# Learning from sequence changes: an antibody Fv against a UspA domain-containing protein

The target is a UspA domain-containing protein from Streptomyces: MSETIEPLIVVGVDGSNHSKEALRWGVAQAKAIGGRVHAVMSWEWNTNPFAVGHGTPDELVGAEETARQRLADTVASAVGTSPGVPVFRRVEHGSPAQVLVDASKEAELTVVGTRGYGGFKGVLLGSVSQQVVQYAACTVVVVRAGEDED

The starting antibody Fv, with heavy-chain and light-chain residues each numbered sequentially from the first one shown: VH: QVHLVQSGAEVKEPGSSVTVSCKASGGTFRSSSISWVRQAPGQGLEWMGGIILSSGLATSAQRFQGRVTFTADESTTTVYMDLSSLRSDDTAVYYCARKPRWRPNVDSPDSNNGFDSWGQGTLVTVSS VL: EIVMTQSPATLSLSSGERATLSCRASRSLSTSVAWYQQKPGQAPRLLIYDASNRATGFSARFAGSGSGTEFTLTISSLQSEDSAIYYCQQTRGSLLHTFGQGTKVEIK

Computed backbone of the complex, before any changes:
Amino acid sequence: MSETIEPLIVVGVDGSNHSKEALRWGVAQAKAIGGRVHAVMSWEWNTNPFAVGHGTPDELVGAEETARQRLADTVASAVGTSPGVPVFRRVEHGSPAQVLVDASKEAELTVVGTRGYGGFKGVLLGSVSQQVVQYAACTVVVVRAGEDED
Amino acid sequence: QVHLVQSGAEVKEPGSSVTVSCKASGGTFRSSSISWVRQAPGQGLEWMGGIILSSGLATSAQRFQGRVTFTADESTTTVYMDLSSLRSDDTAVYYCARKPRWRPNVDSPDSNNGFDSWGQGTLVTVSS
Amino acid sequence: EIVMTQSPATLSLSSGERATLSCRASRSLSTSVAWYQQKPGQAPRLLIYDASNRATGFSARFAGSGSGTEFTLTISSLQSEDSAIYYCQQTRGSLLHTFGQGTKVEIK
Repeated sequence: MSETIEPLIVVGVDGSNHSKEALRWGVAQAKAIGGRVHAVMSWEWNTNPFAVGHGTPDELVGAEETARQRLADTVASAVGTSPGVPVFRRVEHGSPAQVLVDASKEAELTVVGTRGYGGFKGVLLGSVSQQVVQYAACTVVVVRAGEDED
Repeated sequence: QVHLVQSGAEVKEPGSSVTVSCKASGGTFRSSSISWVRQAPGQGLEWMGGIILSSGLATSAQRFQGRVTFTADESTTTVYMDLSSLRSDDTAVYYCARKPRWRPNVDSPDSNNGFDSWGQGTLVTVSS
Repeated sequence: EIVMTQSPATLSLSSGERATLSCRASRSLSTSVAWYQQKPGQAPRLLIYDASNRATGFSARFAGSGSGTEFTLTISSLQSEDSAIYYCQQTRGSLLHTFGQGTKVEIK
């Protein structure tokens, strides 16, 4: 016998202004429906495109810690420390699209911005958002933000 | 409730290898990491390494690097520890343990969870 | 590597007394500490997580406290079934989780 739990809203967060607006939207929606939020940020071993090598255990822990700190800072910046609904911070190893598509399997809604960190001006949807829209297991909300300052 | 069931006890010769399996049932497989912890007779708990189930990323404690491998098979919800070049001081009980990366309906960061499910342990004896 | 140091090694008390177990971390952990109870022949059981949250199935007699580098487990009225070895553990992140060496609690 399964327990029924509050509706889950997953929000993809990468520190960009687009992702902060997505998080604000997700929190507002959670308030409206009595739900809860997972703010999800991905991490990978090597985020520097010019570095090549194997990760030691300490380096892998360092990469995860960096993502966790960035996520905490981003959530605090976007919705404060008392947002009025449960907001869980999740860091997940993997590509941003894979992480969000996997998380969507647990969610009522998956919320993304129109572009992420490093998105090109003039592209209507960034590549992560396109993949999430195409492959997510739940309803996807794409939140448009103001222009162009990341 | 997550249940972890491990393979049975093993008696091994020095220099050989052992594989211990850990089958998970209940709960969500991909939302966890699995660690391996061993306990030599009369000794404390020693973390050996682990694997993040959603991505397959694995690492080990430095003293086991080069000798231990962790893998997972999502289709059978089973995690494996392979330990090679066995020595008599590898005689221990080997536990698998789950760390959830997040908990439903609990307002805490995933990094602060403990190992909330443990296998029953697998005794590996390496004859001298 | 974060080293977790427990004291005392053994704590022998009478039934009904208060037991206090200490755990010190070599670096600040905020509240990323768990405690485990292990009885002979059994796997460890999660007792406390996030320094102070009691796991399901344990009496309110068990309380965890502390942050940073100093952590404490208290058993307010020791019962015979509390005889066990107690381990603290640093739980920061998904990987690399060191244990203290354990404190044995026994009833006189």

All structures and outcomes here are computed, not measured: a structure prediction model's confidence in the interface stands in for the effect of each sequence change.

## 1. Heavy-chain Ser31Lys

The starting design is the first parent sequence. What happens when the small, polar Ser31 in CDR-H1 becomes a long, positively charged lysine?

Prediction: binding is unchanged, and the parent sequence stays as it is. Ser31 has no steady contact with the target, whereas Lys31 forms a salt bridge with target Glu106. Heavy-chain Asp110 also gains a salt bridge with target Arg68. The charges are well matched, but the contacts don't explain why they bring no predicted gain.

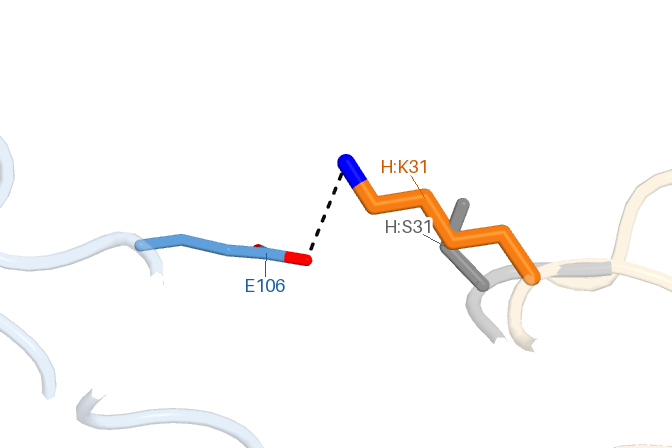
Heavy-chain Ser31Lys, with the old side chain in gray, the new one in orange and target Glu106 in blue. Here and below, any dashes link polar atoms that lie close in one sampled model; the text goes by what most predictions agree on, which may be fewer bonds.

## 2. Heavy-chain Ser108Thr

Ser108 lies in CDR-H3. Does the one extra methyl group of threonine matter here?

Prediction: the mutation is harmless, with no clear change in affinity, so the parent sequence is kept. Neither Ser108 nor Thr108 holds a steady target contact, which probably explains the flat result. Elsewhere in CDR-H3, the Arg101 side chain gains a hydrogen bond to the backbone of target Val91, and Asp110 gains a salt bridge with target Arg68.

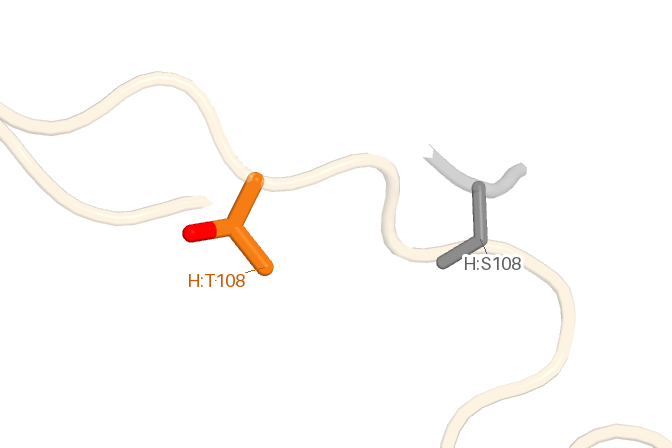
Heavy-chain Ser108Thr, with the old binder laid onto the new pose; no target residue is close enough to be drawn.

## 3. Light-chain Arg92Ile

Arg92 sits in CDR-L3. What if this charged side chain gives way to a purely hydrophobic one?

Prediction: the mutation is expected to enhance affinity, and the Ile92 version becomes the parent sequence. Arg92 both packs against target Glu65 and forms a salt bridge with it; Ile92 keeps only the packing. Light-chain Arg27 now makes a salt bridge with Glu65, so that acid still has a positive partner, which may be why losing Arg92's charge is affordable. On the heavy-chain, Trp102 gains packing on target Phe88 and Asp110 a salt bridge with target Arg89.

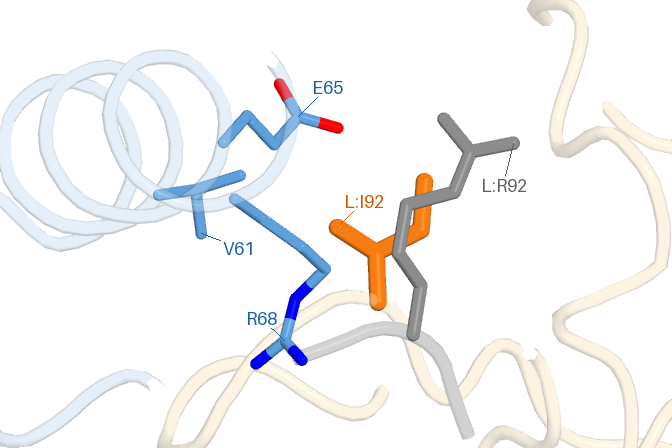
Light-chain Arg92Ile beside target Val61, Glu65 and Arg68.

## 4. Heavy-chain Arg101Glu, Asn105Asp and Asp107Glu

All three residues are in CDR-H3. One mutation reverses a charge, one adds a negative charge, and one lengthens an existing acid. How does the set fare?

Prediction: together they are predicted to destabilize the complex, and the parent sequence is retained. Arg101 loses its salt bridge with target Glu92, and Glu101 makes only slight contact there. Position 105 has no steady contact before or after. Glu107, by contrast, gains a salt bridge with target Arg36, a hydrogen bond to target His38 and packing on target Phe88. An acid facing the acidic Glu92 is a plausible weak point, but this round can't separate the three effects.

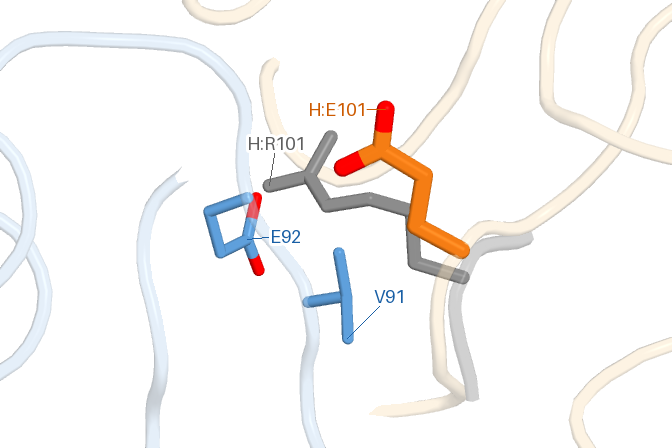
Heavy-chain Arg101Glu, one of this round's mutations, beside target Val91 and Glu92.

## 5. Heavy-chain Asp110Thr

Asp110 lies near the end of CDR-H3. Can a neutral threonine replace its negative charge?

Prediction: predicted binding holds level, and the parent sequence does not change. Asp110 forms a salt bridge with target Arg89, which Thr110 hardly reaches. Meanwhile, heavy-chain Trp47 gains packing on target Pro57, and the Thr59 side chain gains a hydrogen bond to the backbone of target Gly55. These new contacts may offset the lost charge pair.

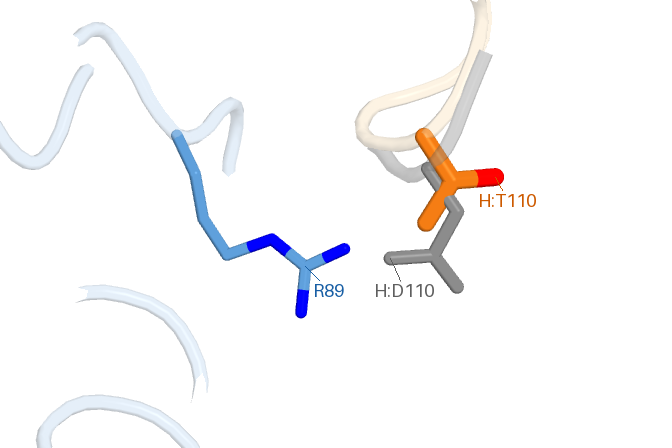
Heavy-chain Asp110Thr beside target Arg89.

## 6. Heavy-chain Ile52Leu and Asp110Ser, light-chain Arg27Asn

Ile52 is in CDR-H2, Asp110 in CDR-H3 and Arg27 in CDR-L1. What follows from reshaping one hydrophobic residue and removing two charges?

Prediction: the combination is expected to reduce affinity, so the parent sequence stands. Leu52 does pack on target His93, where Ile52 makes only marginal contact with His93 and Trp43. However, Ser110 loses the salt bridge with target Arg89, Asn27 loses the one with target Glu65, and light-chain Ile92 no longer packs on Glu65. The lost charge pairs may outweigh the gain at position 52, though the share of each mutation is unknown.

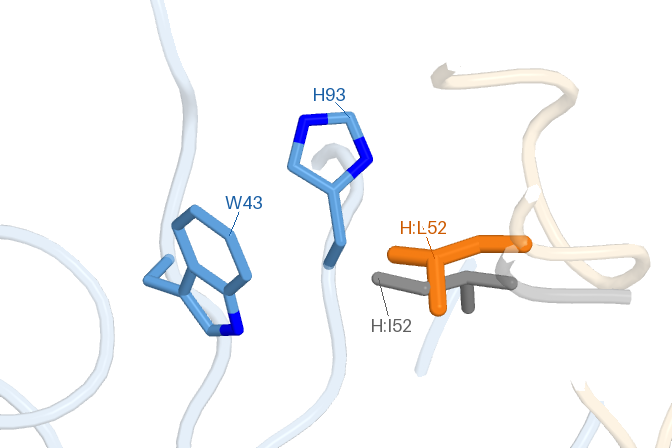
Heavy-chain Ile52Leu, one of this round's mutations, beside target Trp43 and His93.

## 7. Heavy-chain Arg101Glu

Here the charge reversal in CDR-H3 is made alone. What does it do by itself?

Prediction: the mutation is harmful, and the parent sequence remains in place. Arg101's salt bridge with target Glu92 disappears, and Glu101 ends up near target Glu64, another acid. Heavy-chain Trp47 gains packing on target Pro57 and Ile52 on target His93, yet the result is still a plain loss. Repulsion between like charges is the likely reason.

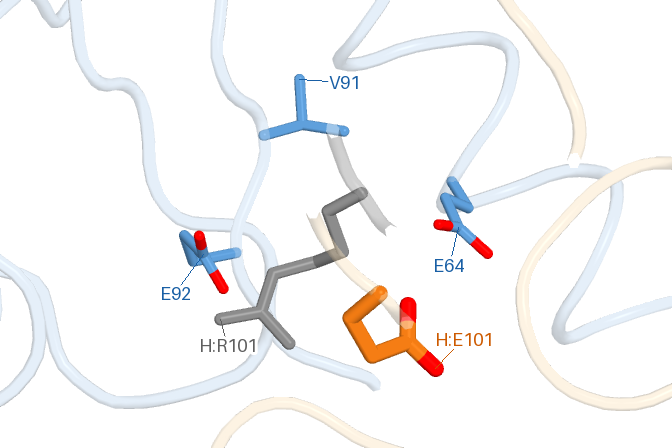
Heavy-chain Arg101Glu beside target Glu64, Val91 and Glu92.

## 8. Heavy-chain Pro104Glu, Asp107Glu and Pro109Gly

Three CDR-H3 residues change at once: two prolines go, and two glutamates and a glycine arrive. Does the loop gain or lose?

Prediction: the trio is predicted to stabilize the complex and becomes part of the parent sequence. The binding pose shifts. Pro104 has no steady contact, but Glu104 forms salt bridges with target Arg68 and Arg89, packs on both, and shares a backbone-to-backbone hydrogen bond with Arg89. Asp107 also starts without a steady contact; Glu107 packs on target Ser82 and Pro83. Pro109 only grazes Val87, Phe88 and Arg89, and Gly109 touches nothing steadily.

Heavy-chain Trp102 trades target His38 and Phe88 for Arg68, Trp47 packs on Pro57, and the Thr59 side chain bonds to the backbone of Gly55. An acid between two arginines is the most natural explanation, but no mutation is isolated here.

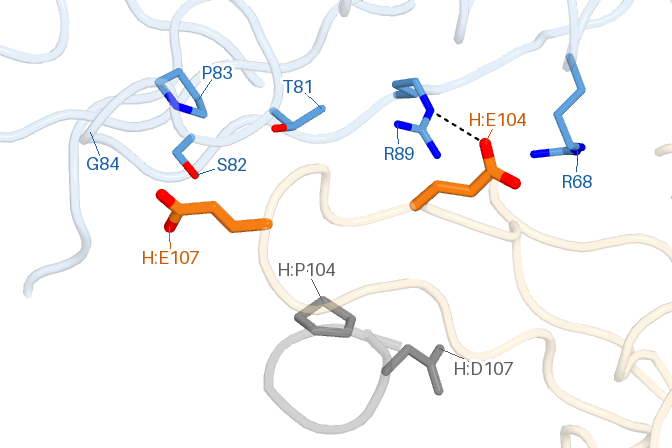
Heavy-chain Pro104Glu and Asp107Glu, with the old binder laid onto the new pose, near target Arg68, Thr81, Ser82, Pro83, Gly84 and Arg89.

## 9. Heavy-chain Asn105Asp

In CDR-H3, a neutral amide becomes a similarly sized acid. Is that a small change?

Prediction: predicted affinity decreases, and the parent sequence carries on. Asn105 packs on target Phe88, while Asp105 has no steady contact and the pose shifts. Heavy-chain Arg101 loses its packing on target Glu92, Arg103 its packing on Arg90, and Trp102 moves from Arg68 to His38 and Arg90. Heavy-chain Ile52 gains packing on Trp43. A full negative charge probably suits the aromatic Phe88 less well than a neutral amide.

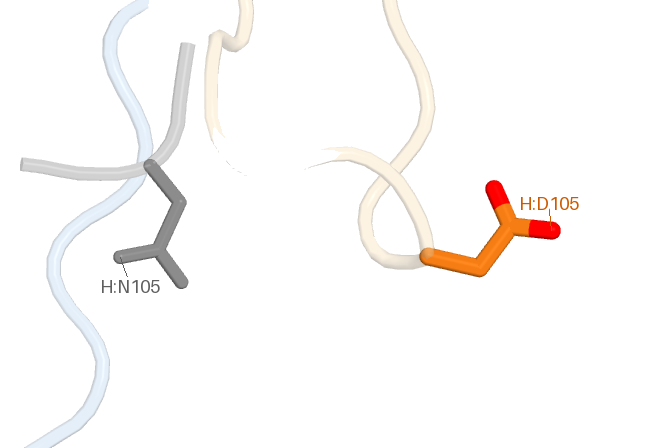
Heavy-chain Asn105Asp, with the old binder laid onto the new pose; no target residue is close enough to be drawn.

## 10. Heavy-chain Trp102Tyr

Trp102 is a large aromatic residue in CDR-H3. Will a smaller aromatic do?

Prediction: predicted binding is reduced, leaving the parent sequence as before. Trp102 packs on target Arg68, whereas Tyr102 packs on target Arg90. Heavy-chain Glu104 also loses its salt bridge with Arg68. Tyrosine's smaller surface may be too little to hold the original contact.

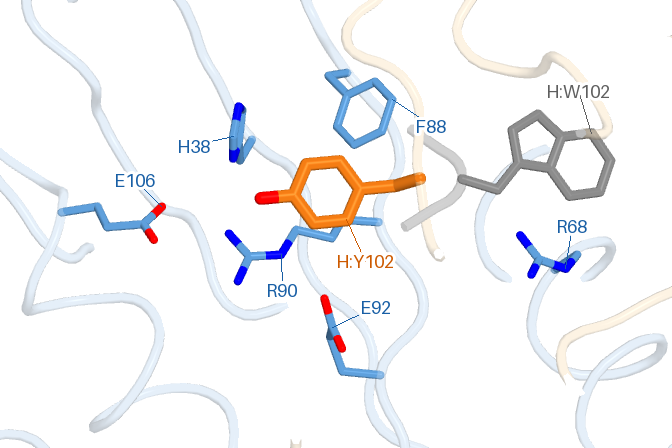
Heavy-chain Trp102Tyr near target His38, Arg68, Phe88, Arg90, Glu92 and Glu106.

## 11. Heavy-chain Arg30His

Arg30 in CDR-H1 carries a firm positive charge; histidine is often neutral. How much depends on it?

Prediction: very little, as the affinity is predicted to stay about the same, and the parent sequence is not replaced. Arg30 forms a salt bridge with target Asp102, and His30 makes no steady contact. That charge pair therefore seems to add little to the predicted interface.

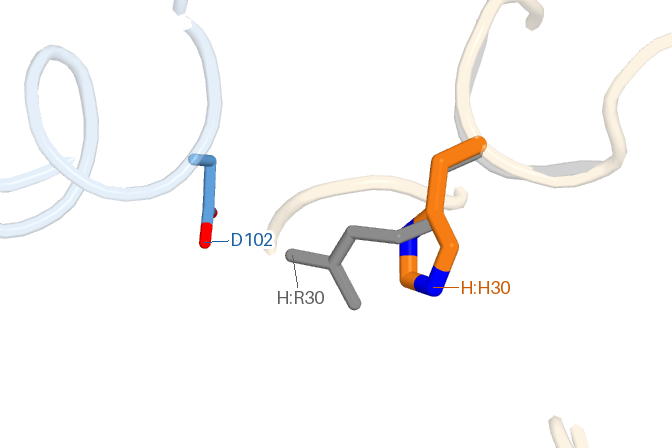
Heavy-chain Arg30His beside target Asp102.

## 12. Heavy-chain Glu104Tyr

What if the acid at CDR-H3 position 104 becomes a bulky, uncharged aromatic?

Prediction: the complex is strongly destabilized in the model, and the parent sequence keeps Glu104. Both salt bridges, to target Arg68 and Arg89, vanish along with the packing and the backbone hydrogen bond to Arg89. The pose shifts, and Tyr104 has no steady contact. Nearby heavy-chain contacts go too: Trp102 with Arg68, Arg103 with Arg90, and Asn105 with Phe88. Tyrosine has no negative charge to offer the arginines, which probably explains much of the loss.

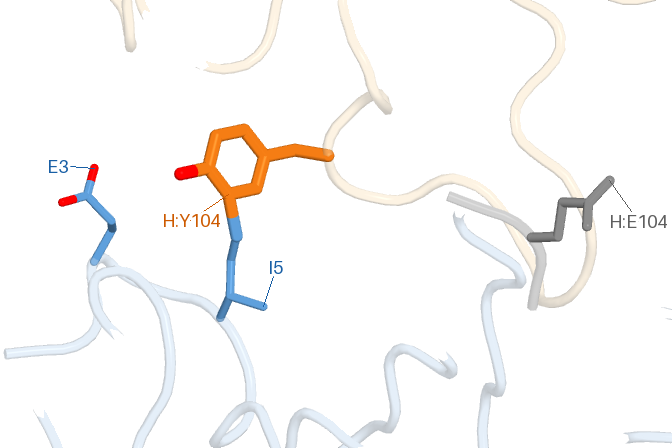
Heavy-chain Glu104Tyr, with the old binder laid onto the new pose, near target Glu3 and Ile5.

## 13. Heavy-chain Thr59Gln

Thr59 is in CDR-H2. Is there room for a longer polar side chain?

Prediction: yes, it is tolerated, with no real change in predicted affinity, and the parent sequence stays put. Both Thr59 and Gln59 bond through the side chain to the backbone of target Gly55 and pack on Pro57 and Leu60. Heavy-chain Leu57 gains packing on target Trp45 while Trp47 loses Pro57. Keeping the same local contacts likely accounts for the even result.

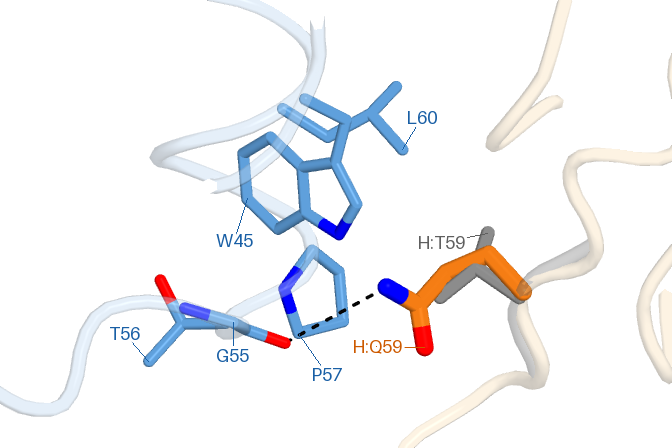
Heavy-chain Thr59Gln near target Trp45, Gly55, Thr56, Pro57 and Leu60.

## 14. Heavy-chain Val106Pro

Both side chains at this CDR-H3 position are hydrophobic, but proline constrains the backbone. Does that matter?

Prediction: the mutation is expected to weaken binding, and the parent sequence is unchanged. Val106 packs on target Thr81, Pro83 and Val87 and shares a backbone-to-backbone hydrogen bond with Val87. Pro106 makes only faint contact with Phe88, and the pose shifts.

Heavy-chain Trp102 moves from Arg68 to His38 and Arg90, Arg103 loses Arg90, and Glu104 gives up its salt bridge with Arg68 while packing on Arg36. Proline's rigid ring and missing backbone N–H may be what this stretch can't accommodate.

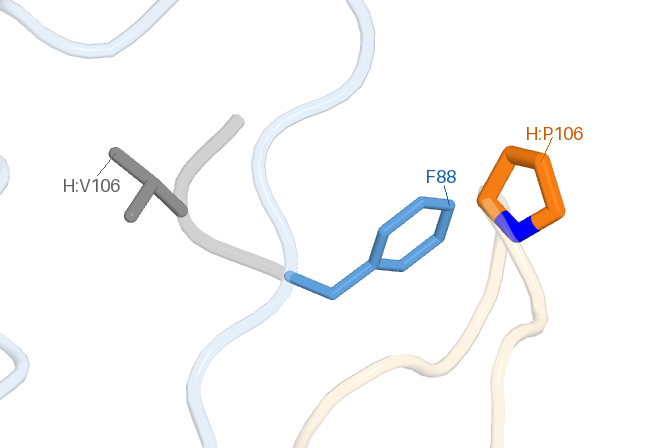
Heavy-chain Val106Pro, with the old binder laid onto the new pose, beside target Phe88.

## 15. Heavy-chain Ser55Gln

Ser55 is a small residue in CDR-H2. What does a much longer polar side chain do?

Prediction: the mutation is very harmful, with a large drop in predicted affinity, and the parent sequence keeps its serine. Ser55 packs on target His93 and hydrogen-bonds to it. With Gln55 the model settles on no reliable arrangement, so its new contacts can't be interpreted. Glutamine may simply be too large for the site.

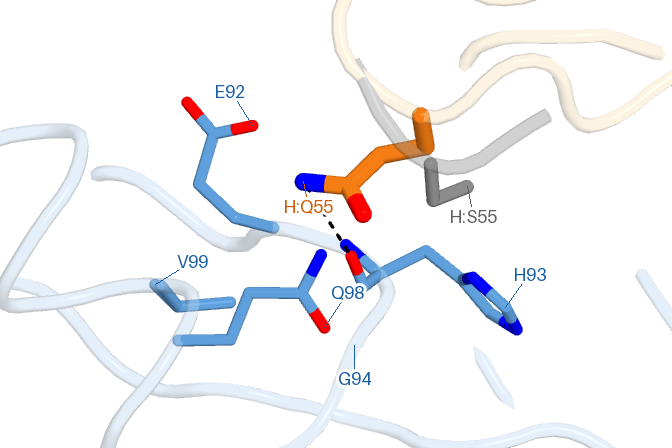
Heavy-chain Ser55Gln near target Glu92, His93, Gly94, Gln98 and Val99.

## 16. Heavy-chain Ser55Thr

Threonine keeps serine's hydroxyl and adds one methyl group. Is this gentler change acceptable?

Prediction: it still reduces predicted binding, though less severely than glutamine, and the parent sequence holds. Thr55 retains both the hydrogen bond to target His93 and the packing on it. Heavy-chain Ile52 gains packing on His93 and Arg103 on Phe88, while Arg30 comes near the like-charged target Lys105. Since the local contacts survive, they don't explain the loss; tight space around position 55 is one possibility.

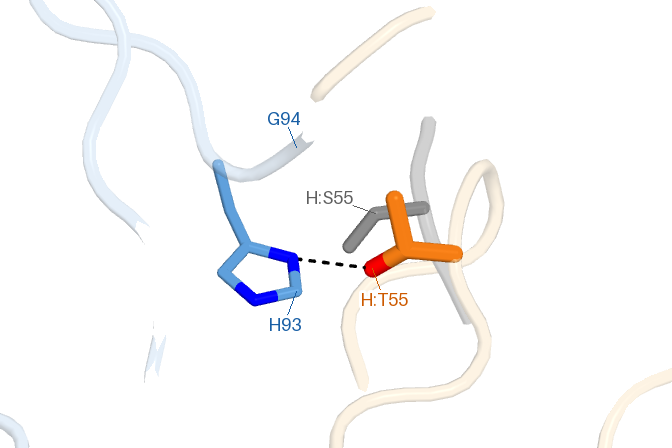
Heavy-chain Ser55Thr beside target His93 and Gly94.

## 17. Heavy-chain Arg101Glu

The charge reversal returns, now in a parent sequence with Glu104, Glu107 and Gly109. Does the new setting alter its effect?

Prediction: it does, and the mutation is now helpful, giving a new parent sequence. Arg101 packs on target Arg90 and Glu92 and pairs with Glu92, but lies close to the like-charged Arg90. Glu101 reverses this, forming a salt bridge with Arg90 while sitting near the like-charged Glu92. Each version has one attraction and one repulsion, so the contacts alone don't settle why glutamate does better; pairing with Arg90 may be worth more in this pose.

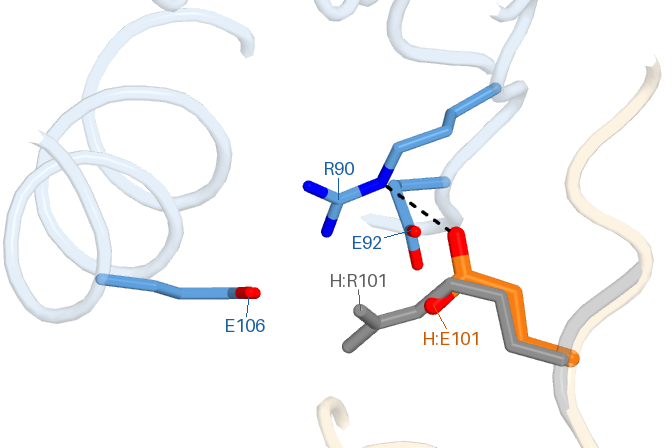
Heavy-chain Arg101Glu near target Arg90, Glu92 and Glu106.

## The final design

The last parent sequence is the best overall, and its predicted binding is far better than the starting design's. It carries light-chain Arg92Ile and heavy-chain Arg101Glu, Pro104Glu, Asp107Glu and Pro109Gly: VH: QVHLVQSGAEVKEPGSSVTVSCKASGGTFRSSSISWVRQAPGQGLEWMGGIILSSGLATSAQRFQGRVTFTADESTTTVYMDLSSLRSDDTAVYYCARKPEWRENVESGDSNNGFDSWGQGTLVTVSS VL: EIVMTQSPATLSLSSGERATLSCRASRSLSTSVAWYQQKPGQAPRLLIYDASNRATGFSARFAGSGSGTEFTLTISSLQSEDSAIYYCQQTIGSLLHTFGQGTKVEIK

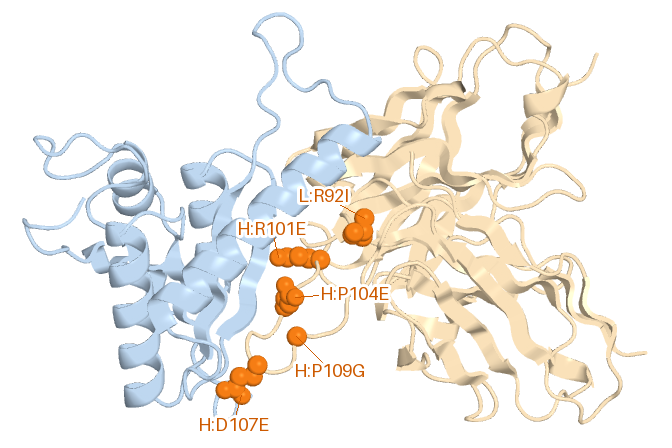
The whole final complex, with the target in pale blue, the binder in pale orange and the side chains that differ from the start as orange spheres.

## What this target wants from a binder

The predictions favor a CDR-H3 that meets the target's arginines with acids. Heavy-chain position 104 wants glutamate, facing Arg68 and Arg89; tyrosine there is strongly disfavored, although glutamate's own gain came alongside two other mutations. Around it, position 102 favors tryptophan over tyrosine, position 105 favors neutral asparagine over aspartate beside Phe88, and position 106 favors valine over proline.

In CDR-H2, position 55 wants serine against His93, since both larger residues tried there do worse. In CDR-L3, position 92 favors isoleucine over arginine, with light-chain Arg27 pairing with Glu65.

Charge must be judged in its setting. At heavy-chain position 101, glutamate is harmful near Glu64 but helpful once the loop has moved and Arg90 is its partner. Heavy-chain positions 30, 31, 59, 108 and 110 tolerate the single mutations tried, so they seem less critical. What to avoid is extra bulk at position 55, proline at 106, and an acid with no basic partner on the target.